# A nanobody against a U-box protein from Emiliania huxleyi

The target is a U-box domain-containing protein from Emiliania huxleyi, possibly a single domain of it, and the binder is a nanobody.

Target sequence: ERPTEHICPISLQRMIEPVIAADGRTYERTAIQEWFFRGRLDSPCTREQMPHRELVPNHALRVLIRDWAQ

Starting nanobody, numbered sequentially rather than by an antibody scheme: QVQLQESGGGLVQTGGSLRLSCKASGRTSIIGIVAWSRQAPGKQREFVASIILINGMAYYSGSVKGRFTVSRDNAKETVYLQMNDLKPEDSAVYYCAAARNMLDLLDSDGPVYWGRGTQVTVSS

This is the structural model for those sequences.
């Protein structure tokens, strides 16, 4: 069974390019970018405002998702 | 289509507990996320909690974190909201909503299914 951390909280799909947002949570890059595009800057998970929209790649999680029991 | 029915609301004293249920029926296979929201008179509807149905991962607003727990029973197609340590500020009509994903849930034009709501009243 795939770990819950592999699933994007926005798209509900396995992440391919996981990125860390300002709320400290990881999302699929395209999903959180769409969230911002729709004018949202609050956390998708908590609805608390985020201080910025910068995204940082989550390289460790990307490897774990890619290498999940093939 | 999908129909949602909330139940479990009522009157409870400060510090008490209630358990709300949101039962889904119809073409429920399209639902990926269920969220609880609430609306008090004269206020905007606010997010309370959500749960991703496939894996049970739950998210909470800051105002309820640590007091409320959302859970699911996929076999019964029901989502629960356990509300503990209730405060008068928690008084509201509680709604469940269902959508394919979180973007659809918040999209004004997206396919979102809403229940009719259940009243929770917390007395001082």

The nanobody leans mainly on CDR3. Its M102 and L103 lie against target I10 and W35, L106 meets target W35 and R40, and D107 forms a salt bridge with target R38. Binder I33, I52 and N101 gather around target L12, while framework residue F47 rests on target T46 and R47.

All structures and changes in binding described here are computed, not measured. Each round makes substitutions in the parent, the best nanobody so far.

## Round 1: L53R, M102L, D107S

In CDR2, L53 has no lasting contact. M102 makes a backbone hydrogen bond with target I10, and D107 pairs with target R38. The variant ranks about level with the parent, which stays.

L102 keeps the backbone bond and adds target P44, but the salt bridge goes, and F47 and Y59 lose some packing. Gains and losses may cancel.

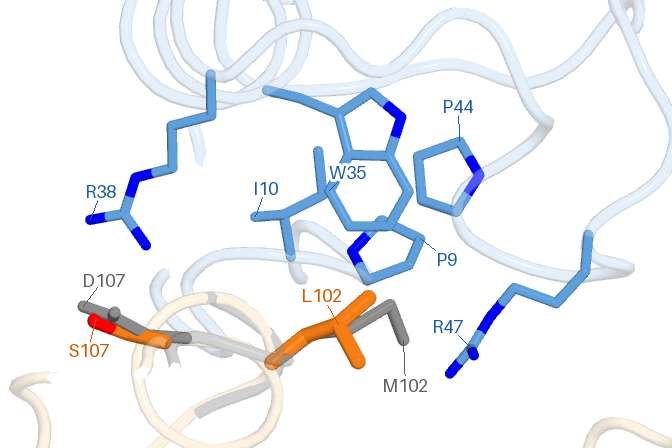
M102L and D107S near target I10, W35, R38 and P44, with old side chains gray, new ones orange and target residues blue. Dashes in these pictures mark polar contacts in a single prediction; the description keeps to bonds found in a majority of the models.

## Round 2: Y59I, N101E, L106P

Y59 in CDR2 touches target P9 and C45, N101 touches target S11 and L12, and L106 meets target W35 and R40. Predicted affinity is far lower.

The nanobody docks differently, with I59 on target I10, E34 and W35, and E101 paired with target R47. The new charge or a proline-constrained loop may disfavor the original fit.

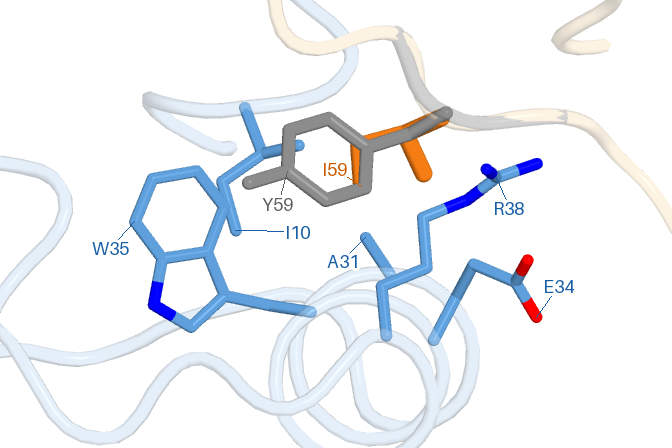
Y59I near target I10, E34 and W35, with the old binder laid onto the new pose.

## Round 3: Y59I, M102A, L103R

Y59 lies on target P9 and C45, while M102 and L103 share target I10 and W35, with L103 also reaching target E34 and R38. This variant ranks far worse.

No reliable pose emerges. Shortening one nonpolar side chain and charging its neighbor probably suits this hydrophobic patch poorly.

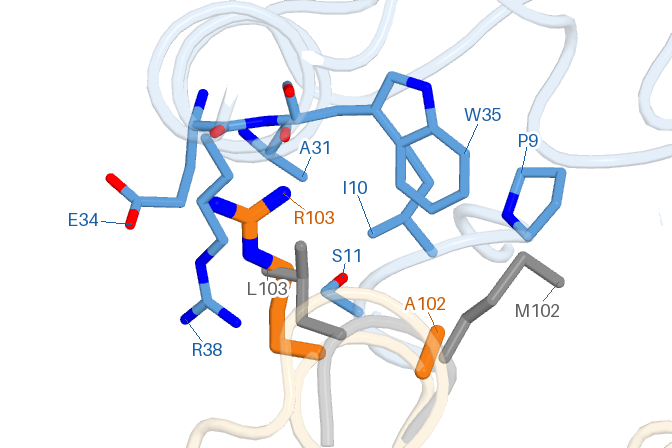
L103R and M102A near target I10, W35 and R38, with the variant laid onto the parent's pose.

## Round 4: I54F, M102L, D107S

I54 in CDR2 has no steady partner, M102 covers target I10 and W35, and D107 pairs with target R38. The result is a poorer predicted binder.

F54 reaches target I7, L102 adds target P44, and S107 hydrogen-bonds to target R38. However, I33, F47 and Y59 lose target L12, T46 and P9, respectively, suggesting that the ring unsettles this parent's fit.

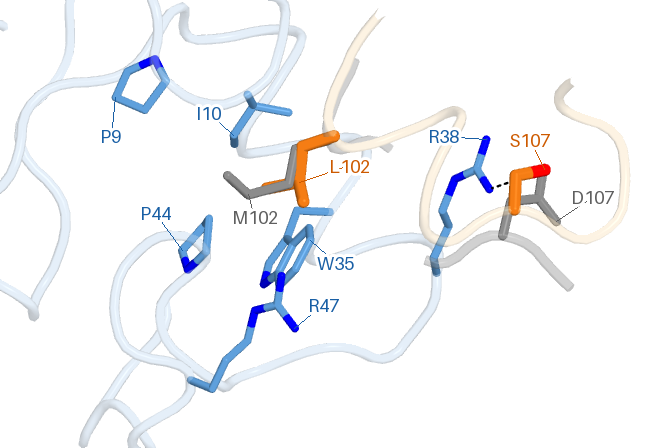
M102L and D107S beside target I10, R38 and P44.

## Round 5: N101H, L103A

N101 sits against target S11 and L12, and L103 spans target I10, E34, W35 and R38. The substitutions are predicted to weaken binding greatly.

The complex cannot be modelled with confidence. Alanine may leave a gap, or histidine may crowd the target loop.

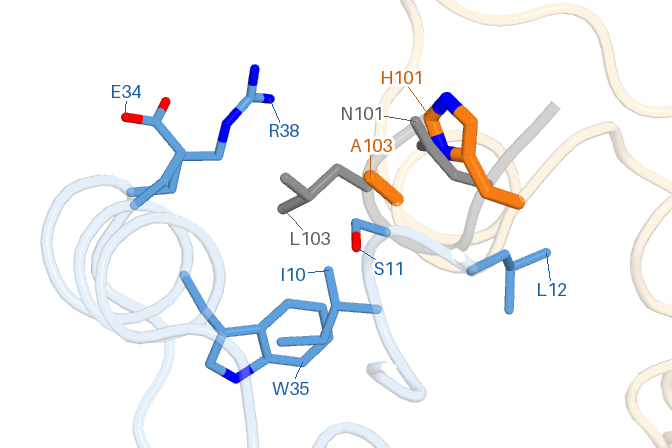
L103A and N101H near target I10, S11, L12 and W35.

## Round 6: N101F, L106Q

N101 borders target S11 and L12, and L106 rests on target W35 and R40. The pair ranks far worse.

The pose is again uncertain. Phenylalanine may be too bulky at 101, and polar glutamine is plausibly a poor partner for the tryptophan ring.

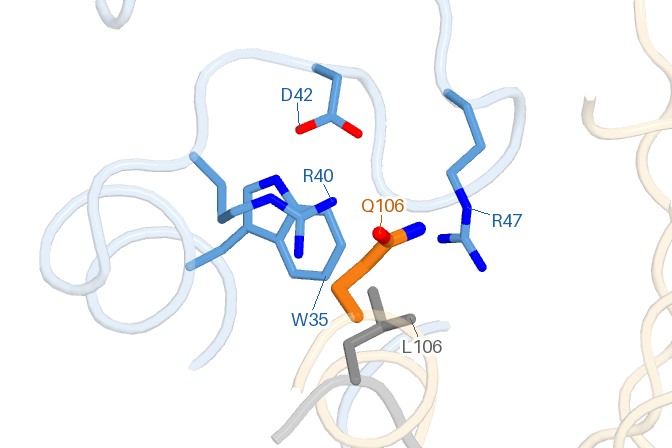
L106Q near target W35, R40 and R47.

## Round 7: M102L, D107S, S108P

M102 contacts target I10 and W35, D107 pairs with target R38, and S108 has no regular contact. Predicted affinity is higher, and this variant becomes the parent.

L102 again adds target P44, S107 only grazes target R38, and P108 stays off the target. Unlike in rounds 1 and 4, F47 and Y59 keep their packing. Proline may steady CDR3, although it is never tested alone.

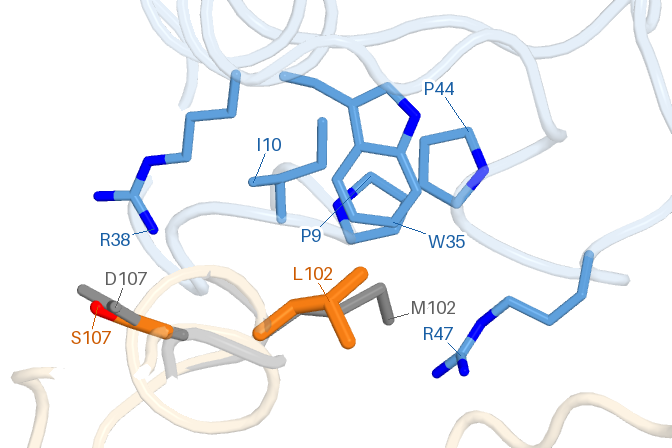
M102L and D107S with target I10, W35, R38 and P44.

## Round 8: N55D, S107D

N55 in CDR2 touches target T4, and S107 brushes target R38. The variant is a much poorer predicted binder.

D55 still touches target T4 and D107 restores the salt bridge, while Y59 loses target P9. These contacts hardly explain so large a drop, though partly burying a charge at 55 could be costly.

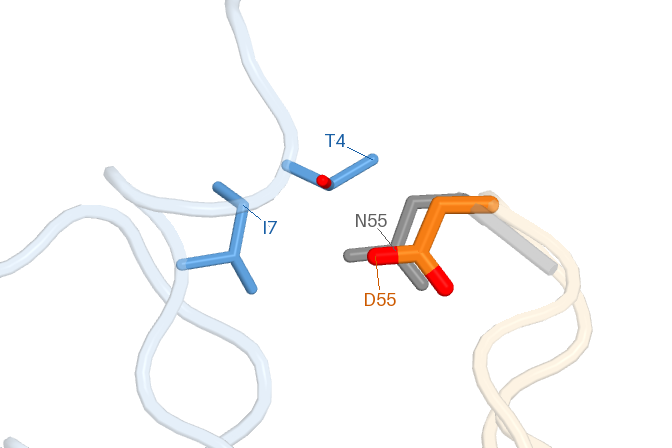
N55D beside target T4 and I7.

## Round 9: I52Y, L102Y, L106Y

In this parent, I52 touches target P9 and L12, L102 covers target I10, W35 and P44, and L106 meets target W35, R40 and R47. With the tyrosines, the design ranks far worse.

No dependable pose is found. The larger rings may together overfill the interface.

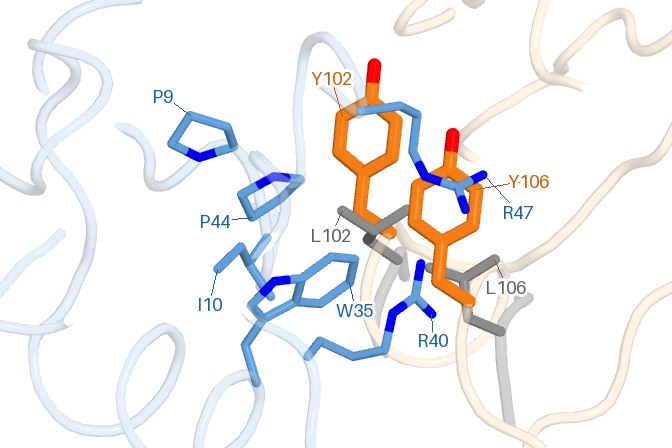
L102Y and L106Y near target I10, W35, P44 and R47.

## Round 10: L53R, S107D

L53 lacks a steady contact, and S107 only skims target R38. Predicted affinity is essentially unchanged, so the parent stays.

R53 finds no partner, and D107 regains the salt bridge without evident benefit. That points to N55D as the likely liability in round 8.

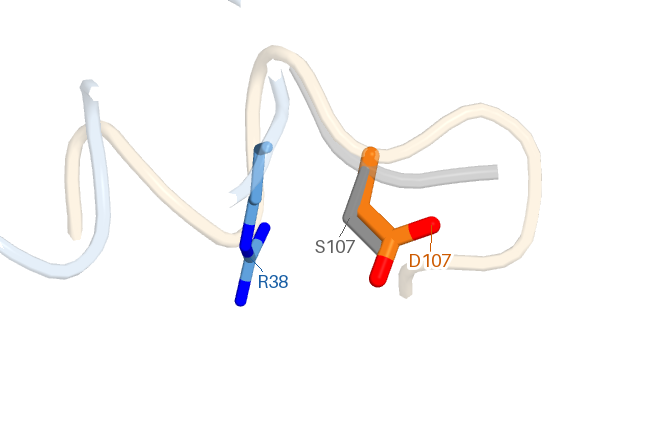
S107D beside target R38.

## Round 11: L106Y, P111G

L106 lies against target W35, R40 and R47, while P111, further along CDR3, has no lasting contact. The pair is predicted to strengthen binding and is carried forward.

Y106 keeps target W35, leaves target R40 and hydrogen-bonds to target R47. G111 stays off the target. The new bond or a freer backbone could account for the gain.

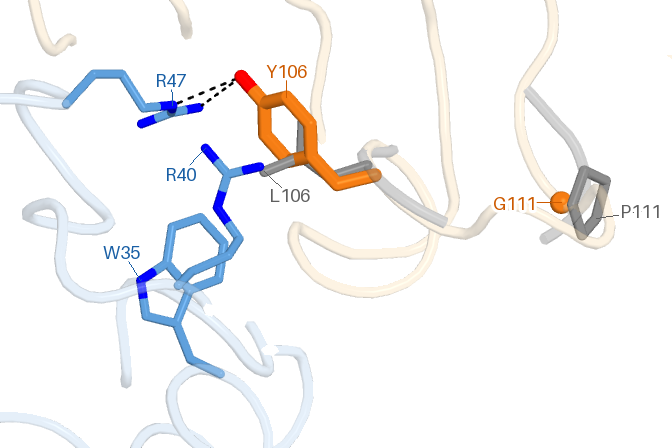
L106Y and P111G with target W35, R40 and R47.

## Round 12: I54F, A99M, Y106L

Neither I54 nor A99 in CDR3 steadily touches the target, whereas Y106 engages target W35 and R47. The variant ranks better and becomes the parent.

F54 meets target I7, and M99 makes no steady contact. L106 now spans target E34, W35, R38 and R40, and its backbone hydrogen-bonds to that R38. L105 joins it on target W35 as L102 and L103 withdraw from the ring, and N101 hydrogen-bonds to the backbone of target S11. Since I54F also appears in the poorer variant of round 4, the gain probably depends on the combination.

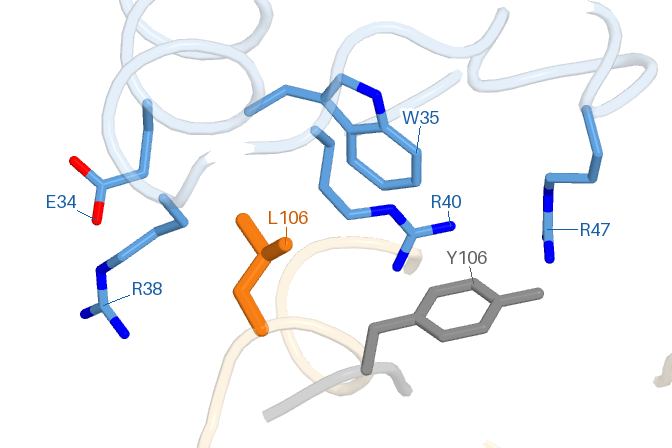
Y106L among target E34, W35, R38, R40 and R47.

## Round 13: G32M, I33V, L106T

In CDR1, G32 grazes target L12 and I33 rests on it. L106 spans target E34, W35, R38 and R40. Predicted affinity is much lower.

M32 and V33 both contact target L12, but T106 loses target E34 and the bond to target R38, and N101 loses its bond to target S11. Threonine may be too short and polar here, though the CDR1 changes could contribute.

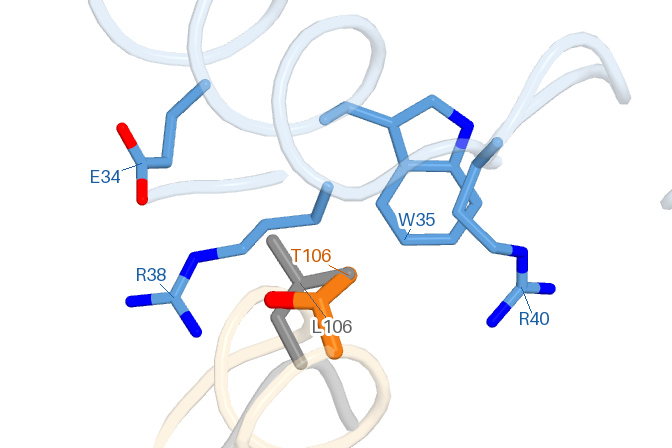
L106T near target E34, W35, R38 and R40.

## Round 14: N55L, Y59V, L102Y

N55 touches target T4, Y59 target C45, and L102 target I10 and P44. This combination ranks far worse.

L55 and V59 keep those partners, and Y102 keeps the backbone bond but loses target P44. F47 slips off target T46 and L105 off target W35, which suggests that tyrosine fits poorly at 102.

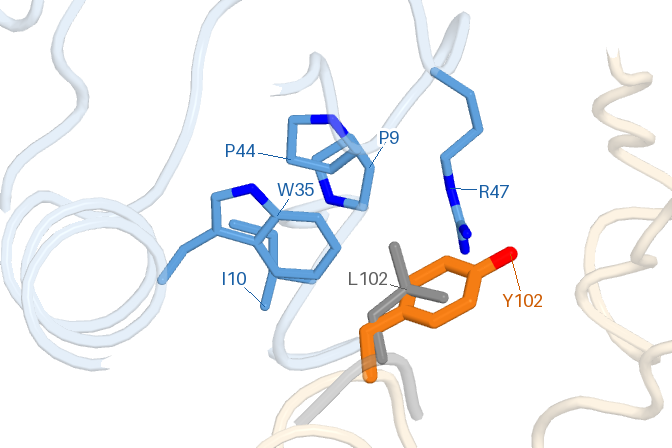
L102Y near target I10, W35 and P44.

## Round 15: I33F, F54L

I33 rests on target L12, and F54 on target I7. The changes are predicted to weaken binding.

F33 only brushes target P9 and L12, and L54 has no steady contact. Packing gained elsewhere apparently fails to offset these lost hydrophobic contacts.

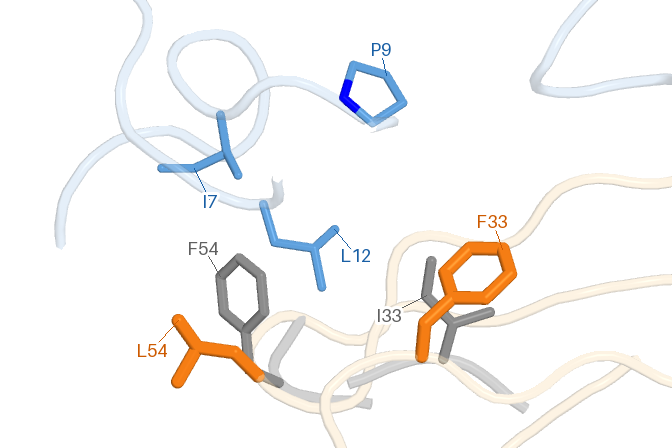
I33F and F54L near target I7, P9 and L12.

## Round 16: Y59G, L102G

Y59 lies on target C45, and L102 on target I10 and P44. The outcome is a far poorer predicted binder.

Its placement is uncertain. Glycine removes both side chains and may loosen the backbone that pairs with target I10.

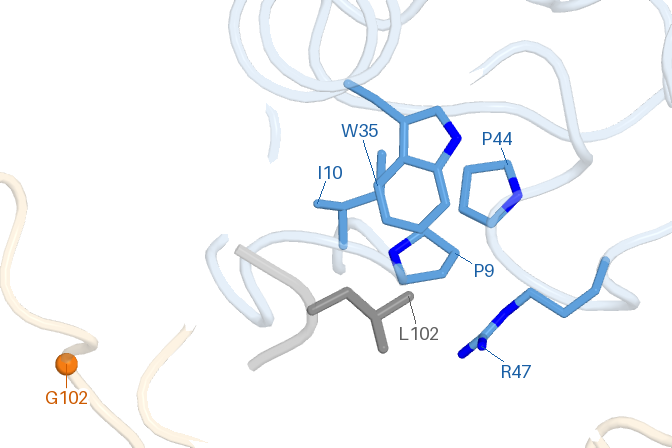
L102G near target I10 and P44, with the variant laid onto the parent's pose.

## Round 17: L103G, L106Q

L103 touches target I10, and L106 covers target E34, W35, R38 and R40. The variant ranks far worse.

No trustworthy pose results, probably because CDR3 loses much of its nonpolar face.

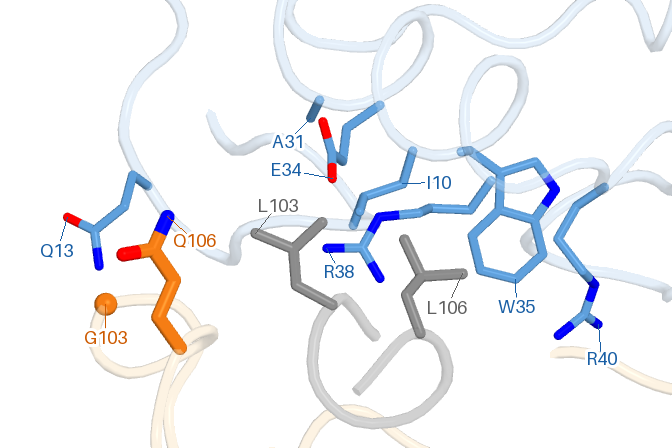
L106Q and L103G near target I10, W35 and R38, with the variant laid onto the parent's pose.

## What the target wants

The best design comes from round 12 and ranks far better than the start, with a confidently modelled interface. It carries I54F, A99M, M102L, D107S, S108P and P111G.

Final sequence: QVQLQESGGGLVQTGGSLRLSCKASGRTSIIGIVAWSRQAPGKQREFVASIILFNGMAYYSGSVKGRFTVSRDNAKETVYLQMNDLKPEDSAVYYCAAMRNLLDLLSPDGGVYWGRGTQVTVSS

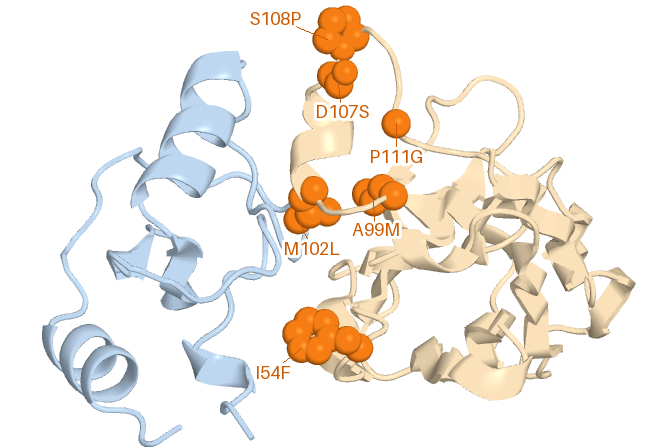
The final complex, with the target pale blue, the binder pale orange and side chains that differ from the start as orange spheres.

The predictions favor a leucine-rich CDR3, with L102 and L103 on target I10, and L105 and L106 on target W35. Hydrogen bonds involving the backbone tie binder positions 101, 102 and 106 to target S11, I10 and R38, respectively. Around this core, they favor I33 and I52 on target L12, and aromatic F54, Y59 and F47 on target I7, C45 and T46, respectively. The salt bridge from 107 appears dispensable, and positions 99, 108 and 111 may help by shaping the loop.

Although no substitution is tested alone, the predictions argue against replacing N101 or Y59, placing aspartate at 55 or tyrosine at 102, and putting small or charged residues in place of the core leucines. Position 106 can accept tyrosine, but variants with threonine, glutamine or proline there all rank far worse.